# Tuning a helical minibinder against a LOV protein

The starting design was a 64-residue minibinder that set three helices against a LOV protein from Paracoccaceae. All structures here were modeled rather than measured, so every effect on binding is a prediction.

Target sequence: MDQKQFEKIRAVFDRSGVALTLVDMSLPEQPVVLANPPFLRMTGYTEGQILGFNCRFLQRGDENAQARADIRDALKLGRELQVVLRNYRANDEPFDNLLFLHPVGGRPDAPDYFLGSQFELGRSGNSEEAAAAGHAGALTGELARIGTVAARLEMDSRRHLAQAAAALVRAWERRG

Starting binder sequence: SRRLRRLFRRLVRLAYRRGRPVRDAFAPYGGAKSAVQRALDSDDDDESDPEAERLLRAMIRALR

Computed backbone of the complex, before any changes:
Amino acid sequence: MDQKQFEKIRAVFDRSGVALTLVDMSLPEQPVVLANPPFLRMTGYTEGQILGFNCRFLQRGDENAQARADIRDALKLGRELQVVLRNYRANDEPFDNLLFLHPVGGRPDAPDYFLGSQFELGRSGNSEEAAAAGHAGALTGELARIGTVAARLEMDSRRHLAQAAAALVRAWERRG
Amino acid sequence: SRRLRRLFRRLVRLAYRRGRPVRDAFAPYGGAKSAVQRALDSDDDDESDPEAERLLRAMIRALR
Repeated sequence: MDQKQFEKIRAVFDRSGVALTLVDMSLPEQPVVLANPPFLRMTGYTEGQILGFNCRFLQRGDENAQARADIRDALKLGRELQVVLRNYRANDEPFDNLLFLHPVGGRPDAPDYFLGSQFELGRSGNSEEAAAAGHAGALTGELARIGTVAARLEMDSRRHLAQAAAALVRAWERRG
Repeated sequence: SRRLRRLFRRLVRLAYRRGRPVRDAFAPYGGAKSAVQRALDSDDDDESDPEAERLLRAMIRALR
């Protein structure tokens, strides 16, 4: 990825209201290499506490065996994923994170990066499904700006992510 | 090694804040990337690796 493309990704991260992270797939431990202000506010961590680490530390000692397996497979196969995870803020407050993962750059089976977005469940003043769909729509716009979604397919991608998000919210609500 | 992981995280933070991904910092050092990778993967957190440490510090200096 050239320096101008990286600057474009960084500009999106700096201006977006979506909580975003970028993971470098070519580096040991697959570390976070960018994290934006909404993500830092959501988690309560500083940039220095996040950059260079694998995001799994947000889970503390929770097992999350199925979610971890799903994330590992998505990273290995270069595929997008949506999953709900329990995470913990810097002050140890738990929260449920609707995580979206998307490959960026490289080859389909070996992406250069993974982009992550985070939506905190349980905070909407309206229905959680509608709030999560709004987040999915905003995320789709950011993915289009980064170039991971072709402009002619943006509306289809928006519908797909909104539907996936709604299904995960319904499952999360049934748990309880 | 904890010291090497800390230096590596410092390198990552510096490189990406300056818009120069770490993979670009490894380019002049070719095979040294493998040596740093092996040292970071080591089970012995207290074992020193002066060569890997030297290379990481050189990369950090080159980015300043």

The binder's first helix ran across target loop residues L27 to P31 and L51 to F53, with binder R5 forming a salt bridge to target E29. From the second helix, R23 paired with target D24 and D112, while the third helix rested on target P28. Each step modified the current lead, meaning the best design up to that point.

## The first two helices

Step 1 made the substitutions R17Y+F26L. Binder R17 had no stable partner, while F26 lay against target L27. The predicted effect was negative, and both were dropped. No reliable pose emerged, but the smaller leucine may have covered L27 less well.

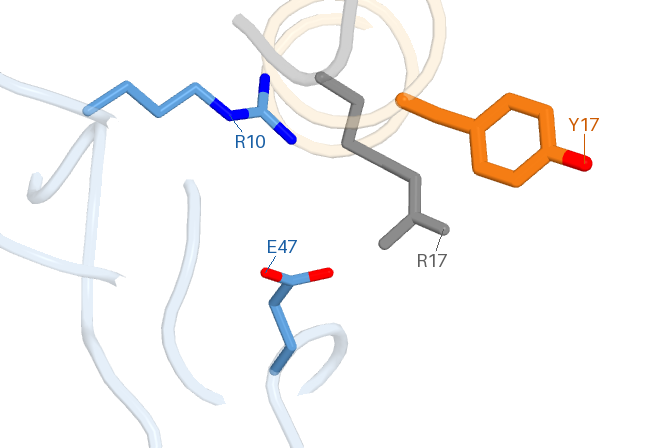
R17Y overlaid on the starting pose near target R10 and E47, with the old side chain gray, the new one orange and target residues blue. In every panel, a dashed line is a polar contact in that particular model; the text counts only contacts that most of the models share.

Step 2 introduced F8Y+R9P in the first helix, where F8 touched target L27, P28 and P31, and R9 touched G52 and F53. The predicted effect was positive, making this the current lead. Y8 packed against target P28 and E29 and hydrogen-bonded to the P28 backbone, while P9 kept the arginine's partners. Binder Y16 also gained a hydrogen bond to target Y113. Tyrosine's hydroxyl plausibly helped anchor the ring, though neither substitution was tested alone.

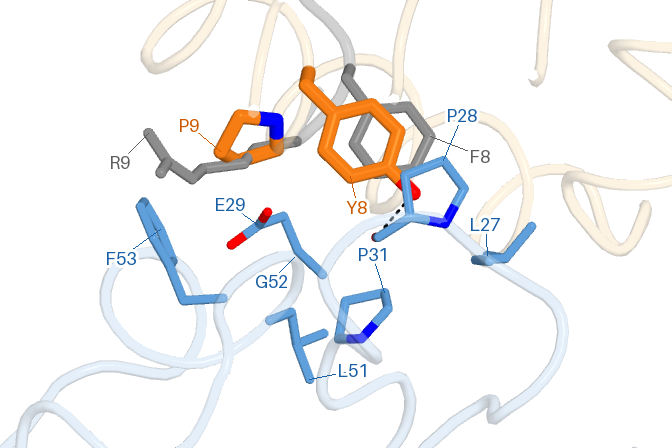
F8Y+R9P with target P28, E29, G52 and F53.

## Around the target's P28 loop

Step 3 combined Y8F+Q37I. Binder Y8 held its hydrogen bond to target P28, and Q37 touched the same proline from the third helix. The predicted effect was strongly negative, so the current lead stayed. The variant could not be placed with confidence; stripping polar groups from both sites may have weakened its hold on the loop.

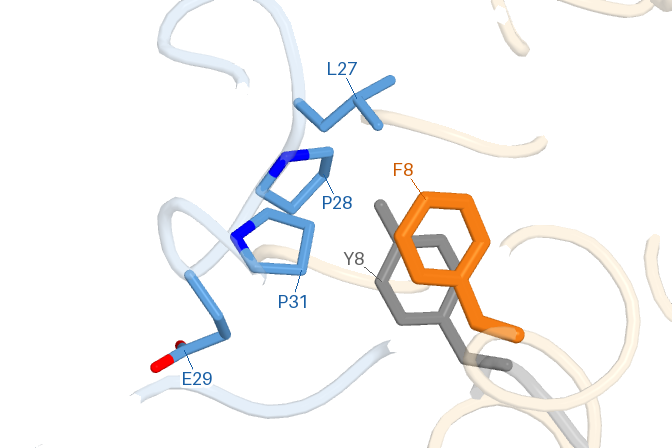
Y8F beside target L27, P28, E29 and P31.

In step 4, P9D+K33R changed the proline facing target G52 and F53, and a lysine that touched target P28 and hydrogen-bonded to the S26 backbone. The pair was discarded for a large negative predicted effect. Its pose was uncertain, but aspartate may have been costly to bury against F53, or arginine may have fitted the lysine's site poorly.

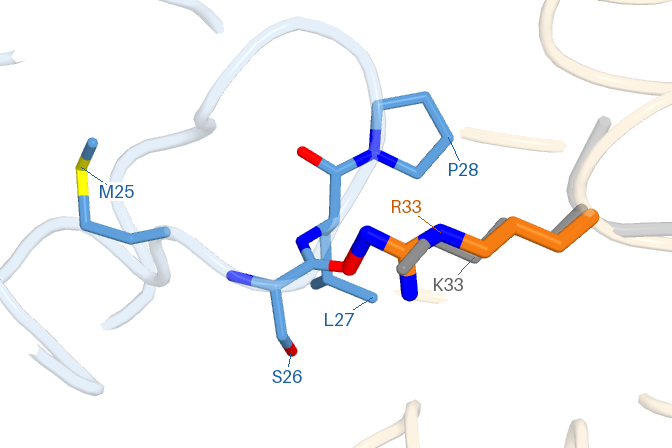
K33R near target M25, S26, L27 and P28.

Step 5, Y8R+R20M, replaced the tyrosine on target P28 and a binder loop residue with no lasting contact. The predicted effect was sharply negative, and neither was kept. No dependable pose was found, though a flexible arginine probably made a poor stand-in for a ring packed against proline.

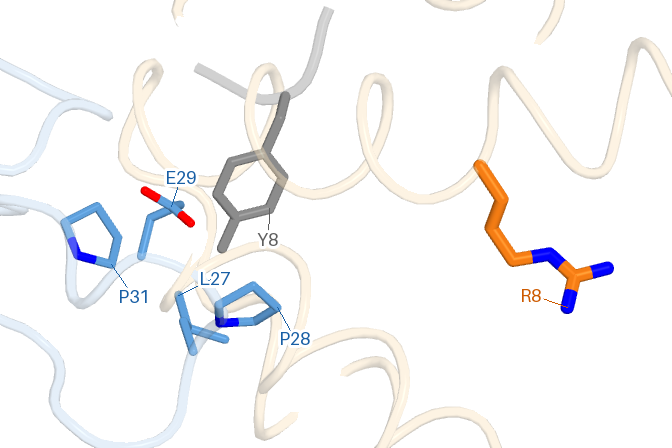
Y8R overlaid on the earlier pose near target P28 and E29.

## The target's strands and neighboring loops

Step 6 tried Y8M+P9H+Y16L. Binder Y8 and P9 sat on the target's P28 and G52 loops, while Y16 touched target F6 and V33 and formed hydrogen bonds with R10, D24 and Y113. A strongly negative predicted effect left the current lead in place. The pose was unresolved, and losing two tyrosines, each able to both pack and hydrogen-bond, was one plausible cause.

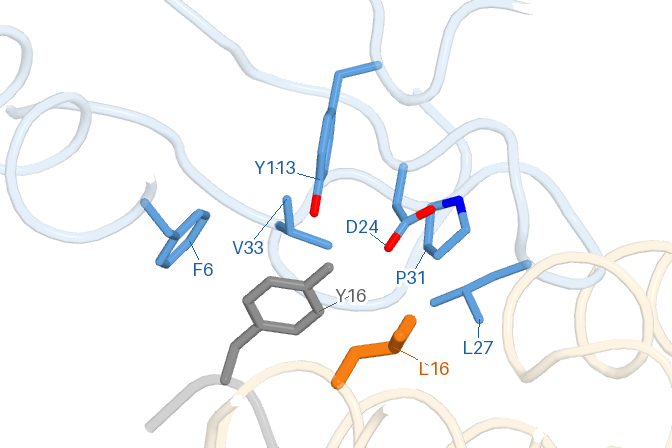
Y16L overlaid on the earlier pose among target F6, D24, V33 and Y113.

Step 7 made R13I+R23V. Binder R13 had hydrogen-bonded to the backbone of target G48 and L51, and R23 to target S26. The predicted effect was heavily negative, and the variant, which lacked a trustworthy pose, was set aside. Neither new side chain could donate hydrogen bonds, and their beta-branching may also have destabilized the helices.

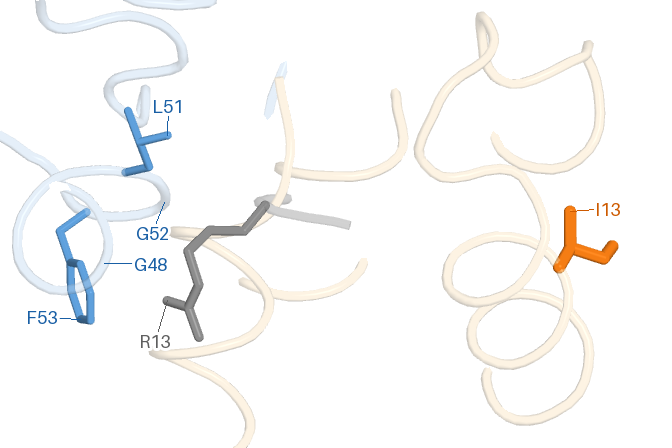
R13I overlaid on the earlier pose beside target G48 and L51.

Step 8, Y8N+R23K, altered the binder's hydrogen-bond partners for target P28 and S26. It was rejected, with a strongly negative predicted effect and no clear placement. Both replacements could still donate hydrogen bonds, so reach and shape may have mattered beyond polarity.

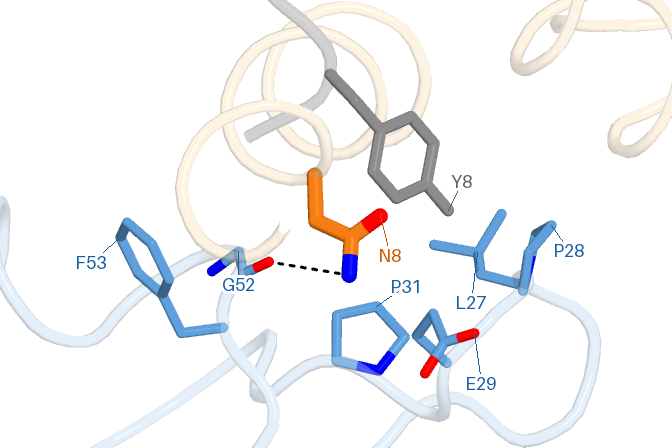
Y8N with target L27, P28, E29 and P31.

## The binder's contacts with target P28 and E29

Step 9 paired Y8F+K33R, at binder residues that both touched target P28 and bonded to that loop's backbone. The predicted effect was negative by a wide margin, and the current lead stood. With no convincing pose, the missing hydroxyl was a suspect, but so was K33R, which had also featured in step 4.

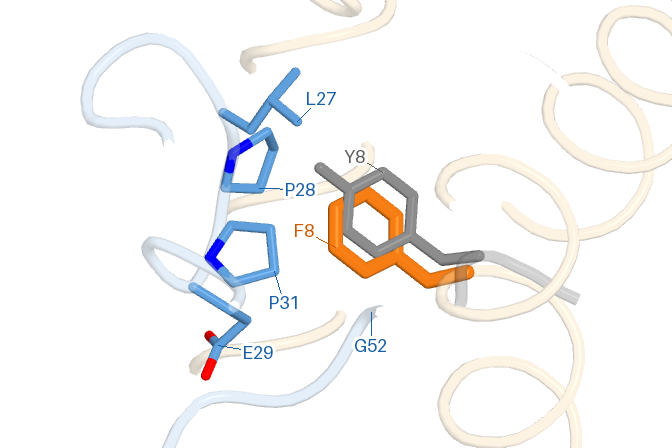
Y8F near target P28, E29, P31 and G52.

Step 10 brought Y8L+P21A, changing the tyrosine on target P28 and E29 and a binder loop proline that then had no steady partner. A large negative predicted effect ruled the pair out. The pose was again uncertain, and loss of the tyrosine's ring and hydroxyl seemed the likelier cause.

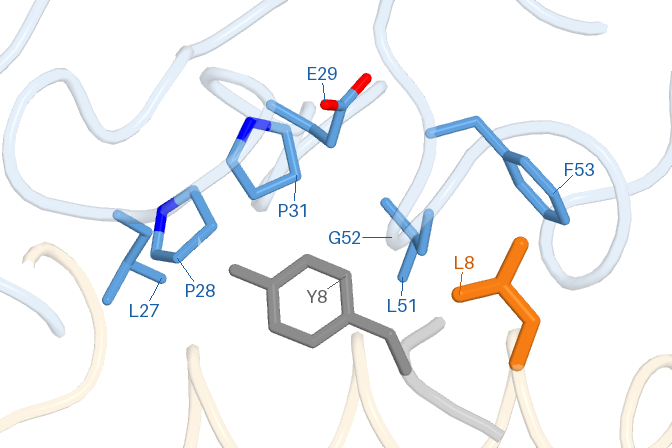
Y8L overlaid on the earlier pose near target P28, E29 and P31.

Step 11 placed L40F+D41M in the third helix. L40 only grazed target P28 and E29, and D41 held a negative charge close to E29. The predicted effect was essentially neutral, and neither was carried forward. F40 packed against target E29, while M41 found no stable partner. Added packing and the removal of a like charge brought no clear gain, which the contacts did not explain.

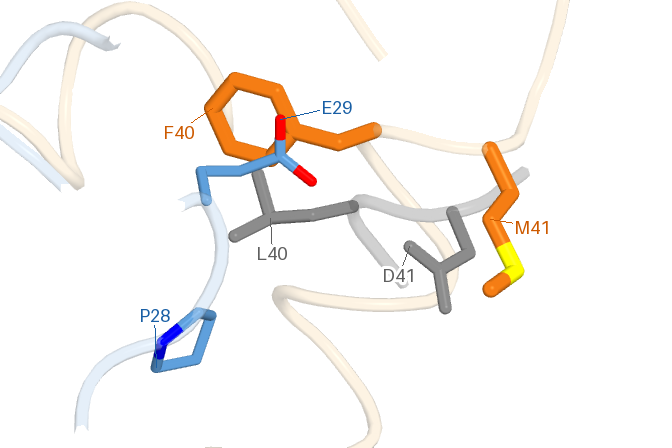
L40F+D41M beside target P28 and E29.

## From target L51 to the target's N-terminus

Step 12 made P9R+R13M+D24L. Binder P9 lay on target G52 and F53, R13 bonded to the G48 and L51 backbone, and the binder's own D24 had no regular contact. With a positive predicted effect, this became the current lead. The restored R9 kept the same partners, M13 packed against target E47 and L51, and L24 reached target M1. Binder R5 also regained its salt bridge to target E29. Extra nonpolar packing may have outweighed the lost hydrogen bonds, but the contributions could not be separated.

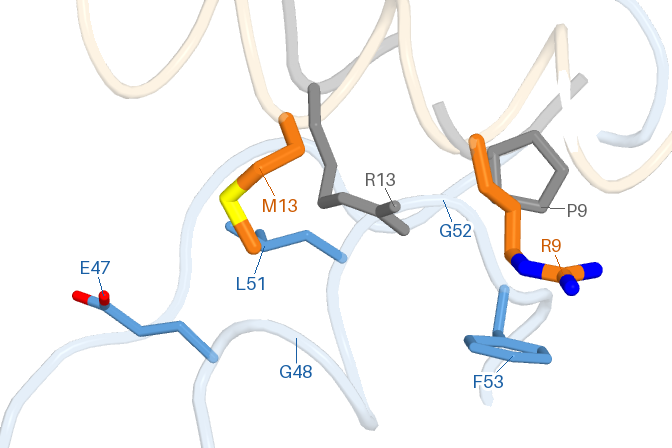
P9R+R13M with target E47, L51, G52 and F53.

Step 13 tested L4A+V22T. Binder L4 made no consistent contact, and V22 touched target L27 and V33. The predicted effect was positive, and both joined the current lead. A4 still had no partner, T22 retained only L27, and binder K33 lost its hydrogen bond to target S26. These contacts did not account for the improvement.

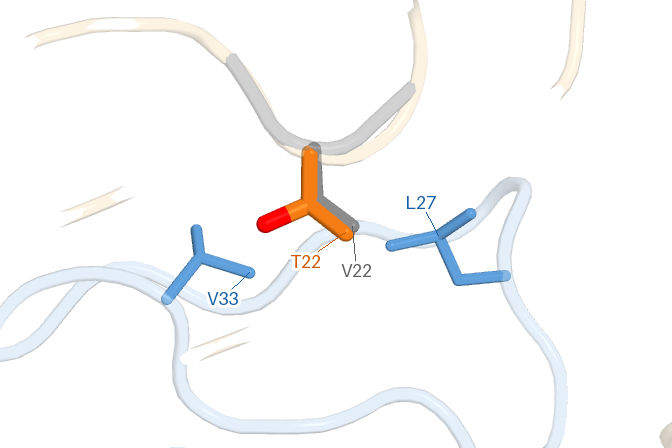
V22T beside target L27 and V33.

In step 14, P21A+A25V changed a proline that now touched target Q3 and F6, and an alanine without a steady contact. Both were adopted, as the predicted effect was positive. A21 stayed on F6 and made a backbone hydrogen bond to Q3, while V25 remained unengaged. Binder R23 gained packing on target Y113, and K33 recovered its bond to S26. Removing proline, which frees a backbone NH, may have let the loop settle against the target's first helix.

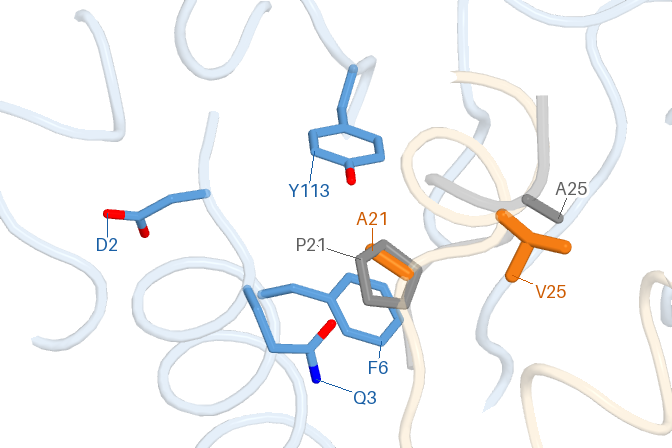
P21A+A25V with target D2, Q3, F6 and Y113.

## Packing along the target's loops

Step 15 combined R9F+T22A+V36A, at binder residues resting on target G52 and F53, on L27, and on P28, respectively. The predicted effect was strongly negative, and the current lead was retained. No pose was reliable, but the alanines may have left gaps, or the rigid phenylalanine may have crowded its site.

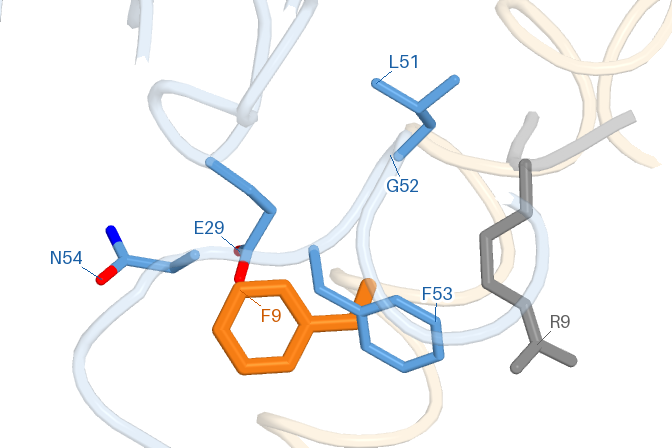
R9F overlaid on the earlier pose near target G52 and F53.

Step 16 made V36E+D41E. Binder V36 sat against target P28, and D41 near target E29. The predicted effect was large and negative, so both were dropped. Although the pose was unresolved, trading a nonpolar contact for another acid near E29 probably cost packing and added repulsion.

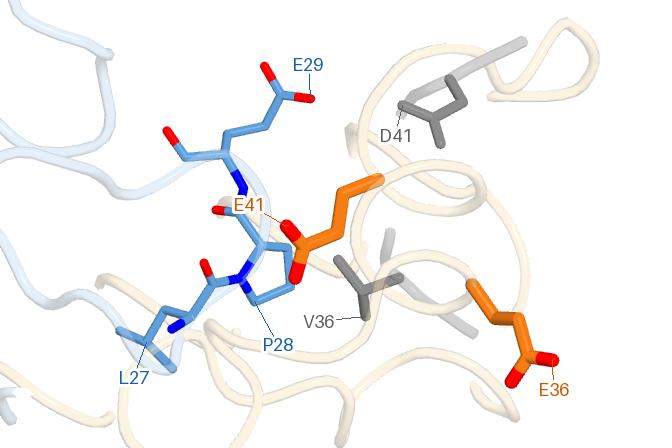
V36E+D41E overlaid on the earlier pose by target L27, P28 and E29.

## The whole interface

The best design came from step 14 and carried L4A+F8Y+R13M+P21A+V22T+D24L+A25V, with position 9 back at arginine. Relative to the start, the combined predicted effect was strongly positive, and the interface was modeled with confidence.

Final binder sequence: SRRARRLYRRLVMLAYRRGRATRLVFAPYGGAKSAVQRALDSDDDDESDPEAERLLRAMIRALR

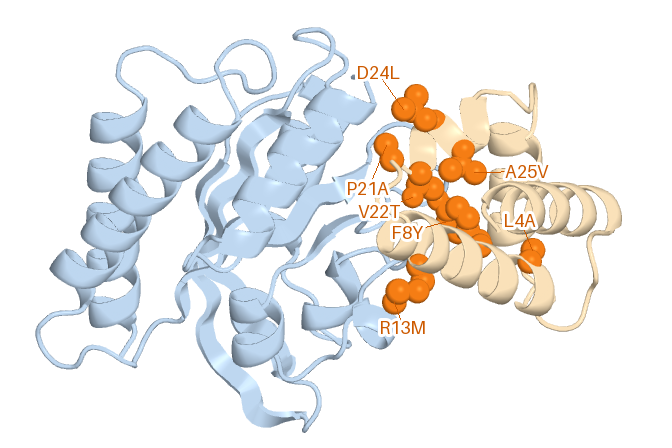
The final complex, with the target pale blue, the binder pale orange and side chains that differ from the start as orange spheres.

The predictions favored a binder that surrounded the target's P28 loop, with tyrosine at position 8 bonding to its backbone, T22 and F26 covering target L27, and K33, V36 and Q37 meeting P28. Along the first helix, they favored R9, V12 and M13 packing around target L51 to F53, with proline also tolerated at 9, and a tyrosine at 16 for both packing and hydrogen bonds. Arginines at 5 and 23 matched the target's acids, while a small A21 and a nonpolar L24 met its N-terminus.

The predictions disfavored variants that replaced binder Y8 or R23, shrank Y16 or F26, put arginine at 33, or added acids at 9 or 36. Because substitutions always came in groups, each of these preferences remained an inference.